# Changing a minibinder against a PTS subunit IIA

The binder covered a mostly helical surface of the PTS lactose/cellobiose transporter subunit IIA from Erysipelotrichales. This surface combined hydrophobic patches, polar side chains and a glutamate-rich loop.

Target sequence: METYNDRKTEMIHASMQMISHCGEADKRIHEALKKANQDNFTGIEGLLKEAKEFLNQAHLAQSHIIQTSIEQEEEITLLLFHHAQDIYMTKNTELITAEHLVNLYKKICAVKEACLR

Starting binder, 93 residues: SRERFLRHVKRVVEKATPKAARLMLHVVKYAAFDEELLQDIVNVFKDVIDNASLKKAKRLLDMLIYIVSNNPYPQPEIVDLVEKAIDRIKKLS

The two are predicted to dock like this:
């Protein structure tokens, strides 16, 4: 009972940290895209770097849960943790897409500048 | 360590039970954006498939289908393991 409660609490905390870190990454990704859409590229590389660091923290937040579960062959039944992993997957995919979109905005801006000459 | 983790991963994959499939889903999601770890996990699967009996290869295929079916963003390297398991089954049939 006590060990079960400690393990469940640990998984809840890891899940909440994952979700929180993904939310911080999300804020930076969307700020970067908003700036790029306005042809303002100042600080975008920094924002995307910060987003990546938050997603690395989300990766680390789940490490002990995964390693312990595979070592002890203990199933992860907490739905919150399943959800947190899917959010983590989603935000990593969003970051990759955002990097491509920022590059597209830069190309569009460069073409506009060339056409005005 | 990475080596100890991978030893436990191999033990679980070798069992190829429904419980192993559920555990490995979480492991694959955890490794999804860590290129070196993902490749190490893929290599564990490849090794186990290459040494599998017909019965084990069928269980490994079931495990891989479960993992791919329940992963919202399956990596190509993991999807390719489905074909490898099918190829192993065909070879032994």
């Amino acid at each position: 009972m006590e060990t079960y409660n400690d393990r469940k609490t640990e998984m809840i905390h890891a899940s909440m940290q994952m979700i929180s870190h993904c939310g911080e990454a999300d804020k930076r990704i969307h700020e970067a895209l908003k700036k790029a859409n306005q042809d303002n590229f100042t600080g975008i590389e920094g924002l995307l770097k910060e987003a990546k660091e938050f997603l690395n923290q989300a990766h680390l937040a789940q490490s002990h849960i995964i390693q312990t579960s595979i070592e002890q062959e203990e199933e992860i039944t907490l739905l919150l943790f399943h959800h947190a992993q899917d959010i983590y997957m989603t935000k990593n995919t969003e970051l990759i897409t955002a990097e491509h979109l920022v590059n597209l905005y830069k190309k569009i801006c460069a073409v506009k500048e060339a056409c005005l000459r | 360590s990475r080596e100890r983790f991978l030893r436990h991963v191999k033990r679980v994959v070798e069992k190829a039970t429904p419980k192993a499939a559920r555990l490995m889903l979480h492991v694959v999601k955890y490794a999804a954006f860590d290129e070196e770890l993902l490749q190490d996990i893929v290599n564990v699967f490849k090794d186990v498939i290459d040494n599998a009996s017909l019965k084990k290869a069928k269980r490994l295929l079931d495990m891989l289908i479960y993992i791919v079916s329940n992963n919202p963003y399956p990596q190509p390297e993991i999807v390719d393991l489905v074909e490898k398991a099918i190829d192993r089954i065909k070879k032994l049939s």

All structures and binding effects described here were computed, and only experiments could confirm them. Each mutant was made from, and compared with, the best design up to that point, called the working design.

## 1. H26→Q

H26, in the binder's second helix, lay against the target's I76, H82 and Q85 and hydrogen-bonded to the last two. The binder bearing H26→Q underperformed the starting design in the prediction and was set aside.

The mutant could not be placed reliably on the target. Glutamine can also form hydrogen bonds, but it may have lacked the flat, rigid shape that let histidine fit among these residues.

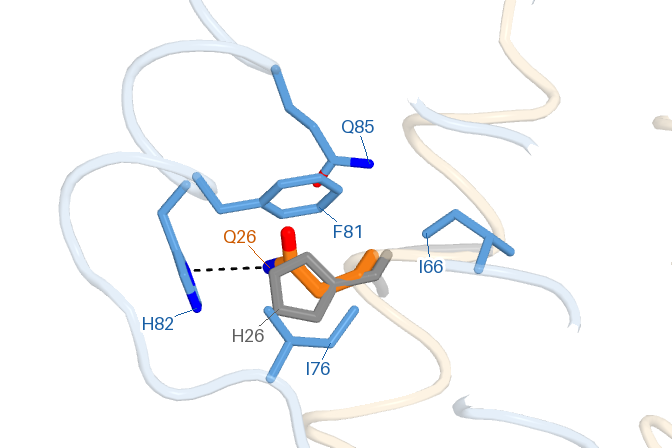
H26→Q, with the old side chain gray, the new one orange, and target residues, including I76, H82 and Q85, blue. These views use one predicted model apiece and draw its polar contacts as dashes; a bond that most other predictions lack is treated as absent in the text.

## 2. H8→N + Y30→W

H8, in the binder's first helix, touched the target's I70 and E71. Y30, in the second, lay along the target's H59, Q62, S63 and I66, hydrogen-bonding to S63 and, through its own backbone, to H59. Predicted affinity for the H8→N + Y30→W mutant went up, and it became the working design.

N8 touched only E71. W30 kept tyrosine's partners, reached the target's Q67 and added hydrogen bonds to H59. The larger ring may have helped, but this mutant could not separate the two changes.

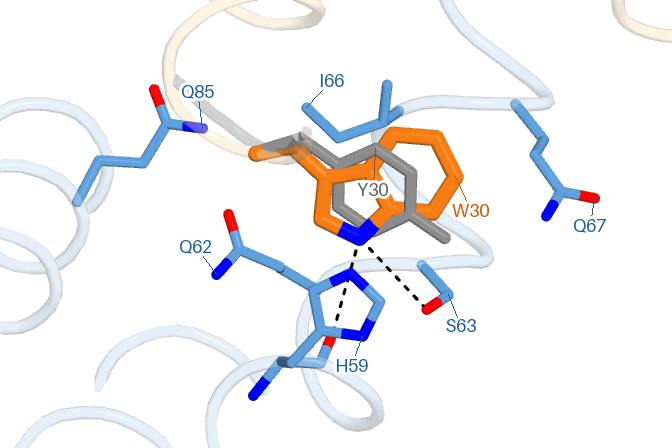
Y30→W beside target residues H59, Q62, S63, I66 and Q67.

## 3. N8→G

The binder's N8 rested against the target's E71. In the model, N8→G seemed unfavorable to binding, so asparagine stayed.

Glycine only grazed the target's I70, and the binder's nearby R11 lost its hydrogen bond to the backbone of E71. Besides removing a side chain, glycine tends to destabilize helices, so the first helix may have held its contacts less firmly.

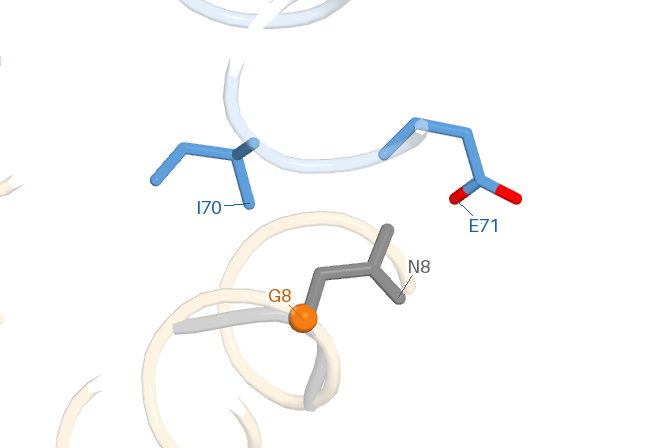
N8→G beside target residues I70 and E71.

## 4. F5→M + V27→I

F5, in the binder's first helix, contacted the target's Q67 and I70, while V27, in the second, met I66 and I70. With F5→M + V27→I built in, the binder was predicted to be a much looser partner, and the pair was dropped.

No dependable binding arrangement emerged. Both changes preserved hydrophobic character but altered shape around the same isoleucine. Losing the flat ring, adding bulk at position 27, or both could have spoiled the fit.

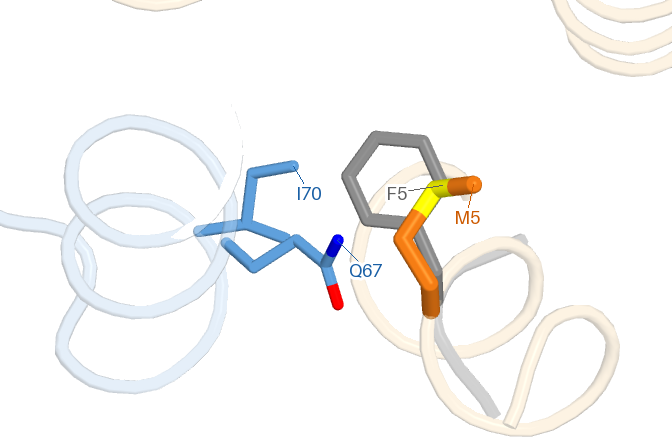
F5→M beside target residues Q67 and I70.

## 5. R4→Q + L23→F

R4, in the binder's first helix, had no consistent partner on the target. L23, in the second, lay against the target's loop residues E73, E74 and E75. Checked in silico, R4→Q + L23→F looked like a large downgrade and was discarded.

The model could not settle on how this mutant bound. Phenylalanine may have crowded the loop, or removing a positive charge may have reduced attraction to this acidic region. Neither change was tested alone.

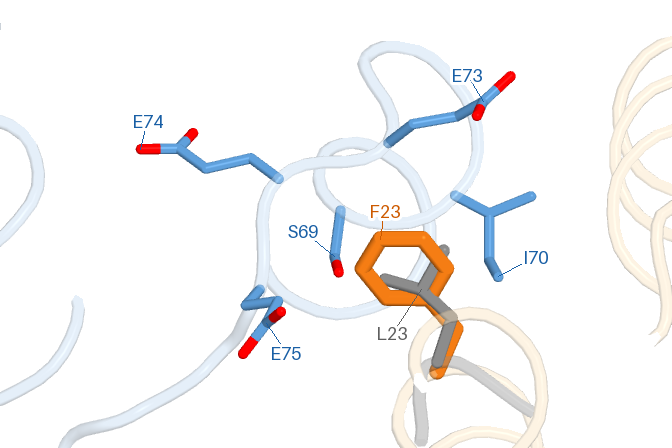
L23→F beside target residues I70, E73, E74 and E75.

## 6. V27→A

The binder's V27 touched the target's I66 and I70. The mutant bearing V27→A was predicted to perform like the working design, which kept its valine.

Alanine still reached I70 but lost I66. A small hydrophobic side chain apparently sufficed here, perhaps because the binder's W30 also covered I66.

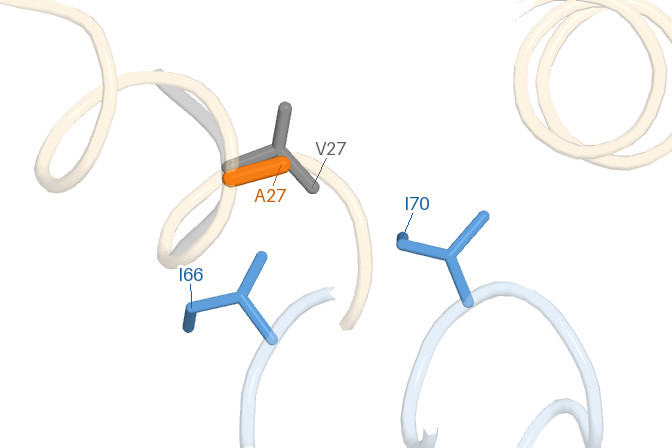
V27→A beside target residues I66 and I70.

## 7. I86→R

I86, in the binder's fifth helix, made no lasting contact with the target. Predicted affinity for I86→R rose sharply, and this mutant became the working design.

Arginine also stayed clear of the target. The only added contact, between the binder's Y73 and the target's T93, had also appeared with V27→A without benefit, so contacts did not explain the gain. An effect on the binder's own fold or overall charge was possible.

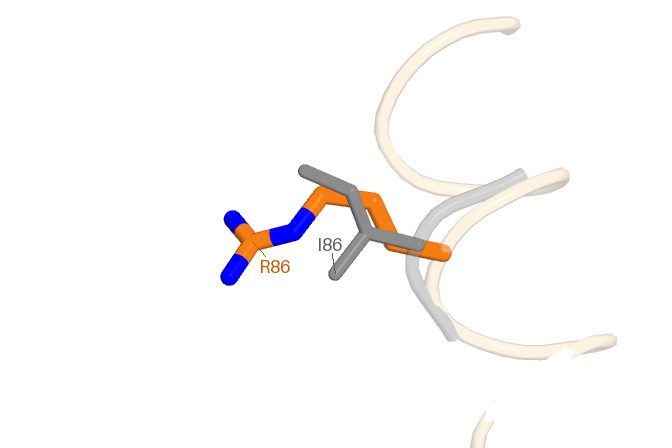
I86→R, with no target residue close enough to be drawn.

## 8. V79→Q

V79, also in the binder's fifth helix, lay away from the interface. In the calculations, V79→Q appeared to favor binding, and it was carried forward.

Glutamine found no partner on the target either. Elsewhere, the binder's A32 and F33 gained contacts with the target's M89 and Y88, respectively, while H26 and P72 lost some packing. These exchanges gave no clear explanation, though glutamine suits a helix better than valine does and may have steadied the fold.

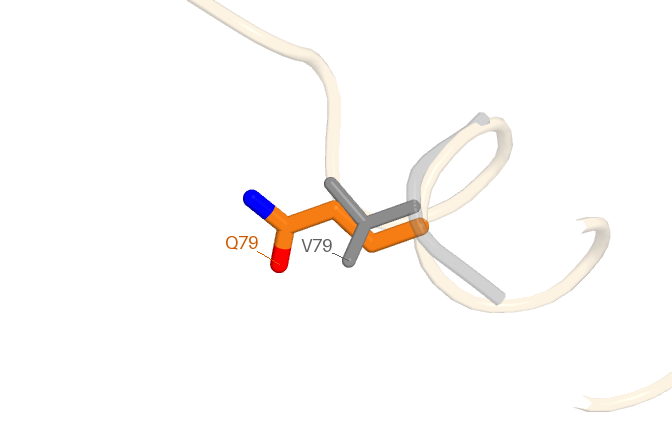
V79→Q, with no target residue near enough to show.

## 9. L37→F

L37, in the binder's third helix, only brushed the target's H59. With L37→F, the target was expected to find the binder an essentially unchanged partner, and leucine stayed.

Phenylalanine made the same marginal contact. This position probably sat too far toward the rim for a larger ring to add useful packing.

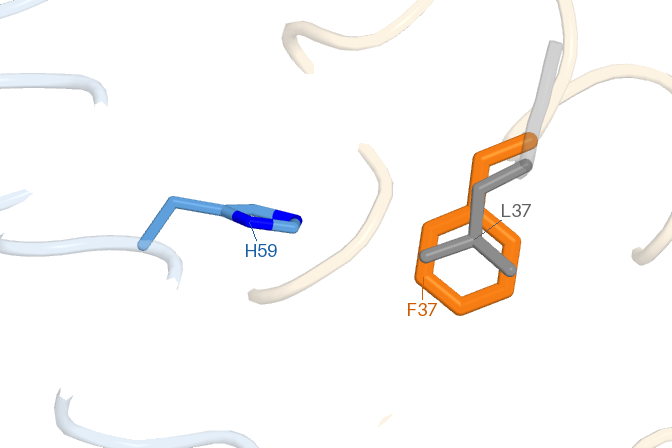
L37→F near target residue H59.

## 10. Y73→N

Y73, in a binder loop, lay across the target's M89, T90 and T93 and hydrogen-bonded to T90. Modelled, Y73→N looked like a wash and was not adopted.

Asparagine gave up those contacts but hydrogen-bonded to T93. That bond, with new packing by the binder's H26 and P72, may have compensated for the missing ring.

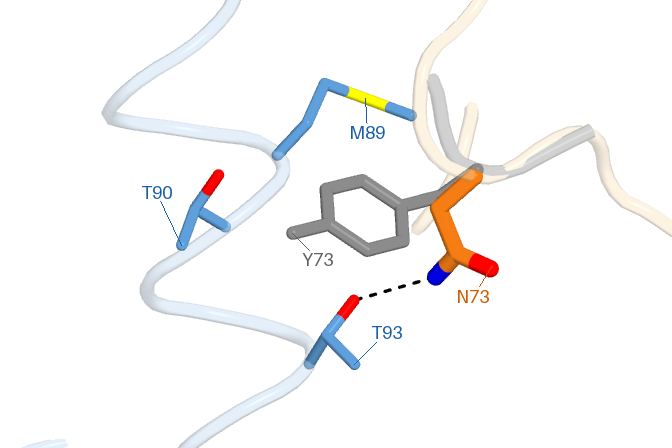
Y73→N beside target residues M89, T90 and T93.

## 11. L23→E + F33→V

The binder's L23 touched the target's E73 and E75. F33, in the loop after the second helix, sat against the target's Y88, M89, N92 and I96. The binder bearing L23→E + F33→V fell far below the working design in the prediction and was rejected.

The new glutamate touched the target's I76 but brought its negative charge close to E74, and valine had no stable hold on the target. The binder's R11, V12 and K15 also lost contacts. Charge repulsion and loss of the aromatic ring were both plausible causes, in unknown proportions.

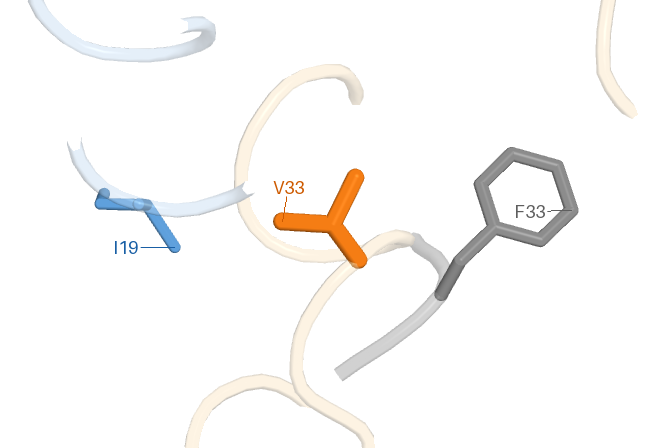
F33→V, with the earlier binder superimposed on the new pose and target residue I19 shown.

## 12. F33→Y

The binder's F33 covered the target's Y88, M89, N92 and I96. Predicted affinity for the F33→Y mutant stayed about level, so phenylalanine remained.

Tyrosine kept all four partners and added hydrogen bonds to the target's T93 and the backbone of M89. The shared ring probably did the useful work, since new hydrogen bonds often just replace those made with water.

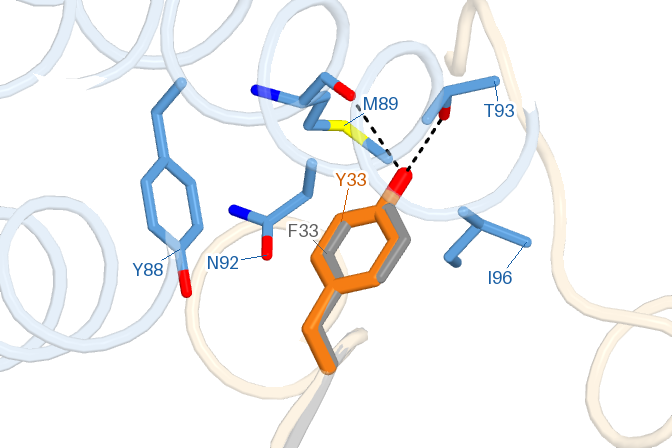
F33→Y among target residues Y88, M89, N92, T93 and I96.

## 13. L37→I

The binder's L37 still just skimmed the target's H59. L37→I seemed inconsequential for predicted binding and was left out.

Isoleucine made no closer approach. Three differently shaped hydrophobic residues had now fared alike, suggesting that this position contributed little to recognition.

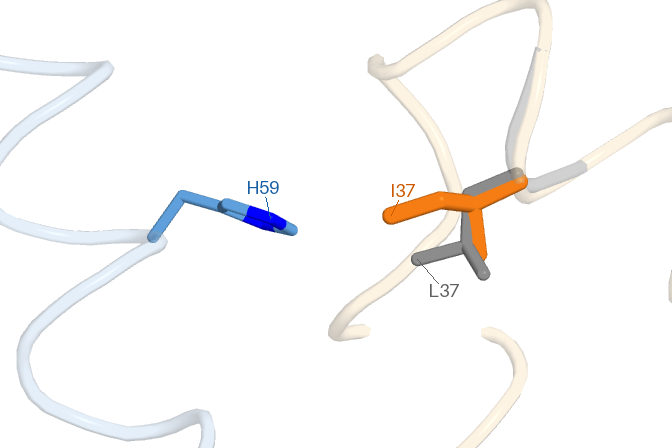
L37→I near target residue H59.

## 14. W30→Y

The binder's W30 spanned the target's H59, Q62, S63 and I66, with hydrogen bonds to H59 and S63. With W30→Y restoring the starting residue, the binder was predicted to hold about as tightly, and tryptophan was retained.

Tyrosine preserved the packing and the S63 bond but lost the bonds to H59. Either ring evidently served in this background, a reason not to credit the second mutant's gain to tryptophan alone.

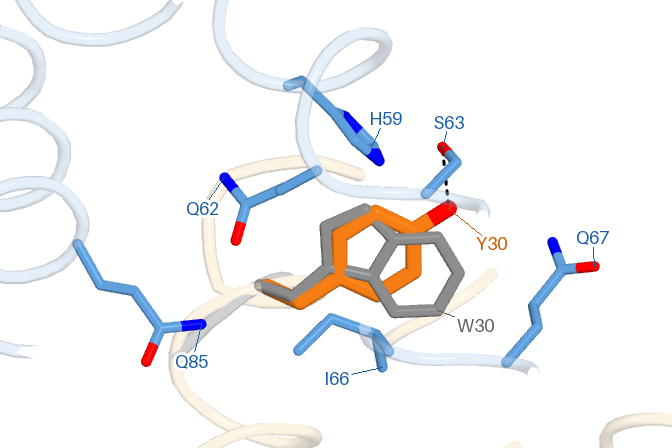
W30→Y beside target residues H59, Q62, S63 and I66.

## 15. R86→I

The binder's R86 had no regular contact with the target. Checked computationally, the reversion R86→I looked like a major downgrade, so arginine stayed.

Isoleucine likewise made no steady contact, although the binder's L23, A32 and Y73 each lost some packing against the target. The mechanism remained unclear, but the preference for arginine had now appeared in both directions, with either valine or glutamine at position 79.

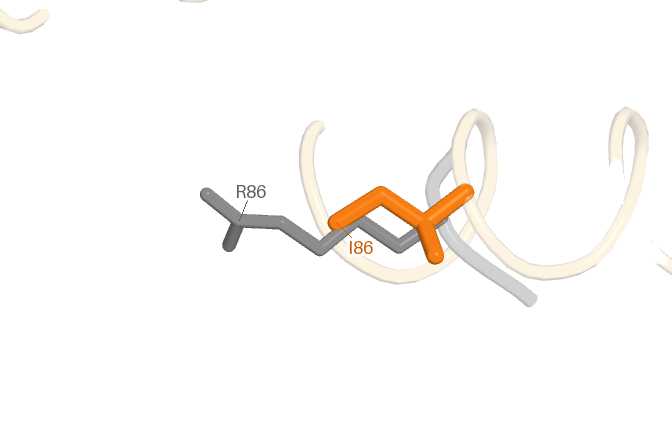
R86→I, with no target residue within drawing range.

## 16. A32→L

A32, in the binder's second helix, rested on the target's M89. The mutant bearing A32→L roughly matched the working design in the prediction and was not kept.

Leucine only glanced off M89, and the binder's neighboring F33 lost contact with the target's Y88. The extra bulk apparently found no pocket to fill.

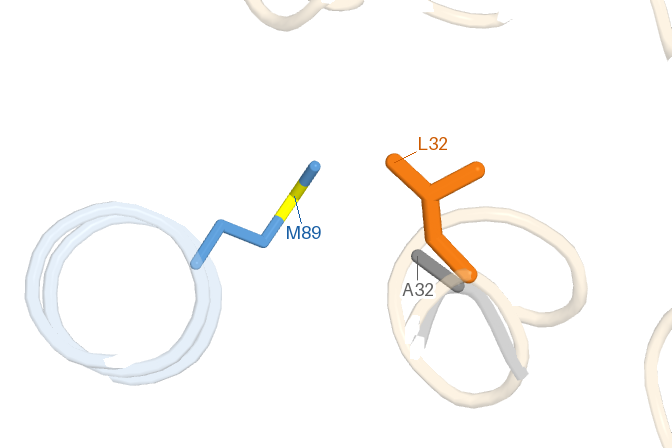
A32→L beside target residue M89.

## What the predictions favored

The best design carried H8→N + Y30→W + V79→Q + I86→R. It had a confidently modelled interface and was predicted to bind far better than the starting binder.

Final binder: SRERFLRNVKRVVEKATPKAARLMLHVVKWAAFDEELLQDIVNVFKDVIDNASLKKAKRLLDMLIYIVSNNPYPQPEIQDLVEKARDRIKKLS

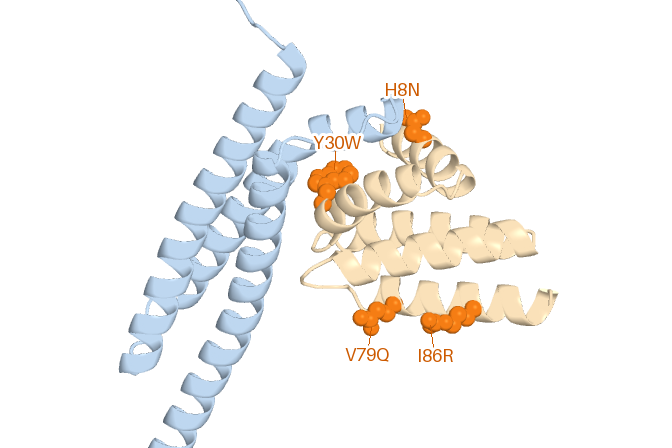
The final complex, with the target pale blue, the binder pale orange and the changed side chains as orange spheres.

Along the target's helices, the predictions favored histidine over glutamine at binder position 26, facing H82 and Q85. Either aromatic residue tried worked at position 30, near the target's H59 and I66, and at position 33, near its M89 and I96. The binder's F5 and a small hydrophobic residue at 27 covered the target's I70. Binder positions 32, 37 and 73 tolerated the alternatives tried.

The target's acidic E71, E73 and E75 formed modelled salt bridges with the binder's R4, R11, K15 and R22, as its D86 did with K29, suggesting a preference for positive partners. Away from the interface, the predictions favored glutamine at binder position 79 and, strongly, arginine at 86.

They argued against glycine at binder position 8. Bulk or negative charge at 23, loss of the ring at 5 or 33, isoleucine at 27 and removal of R4 also warranted caution, although each was tested only as part of a pair.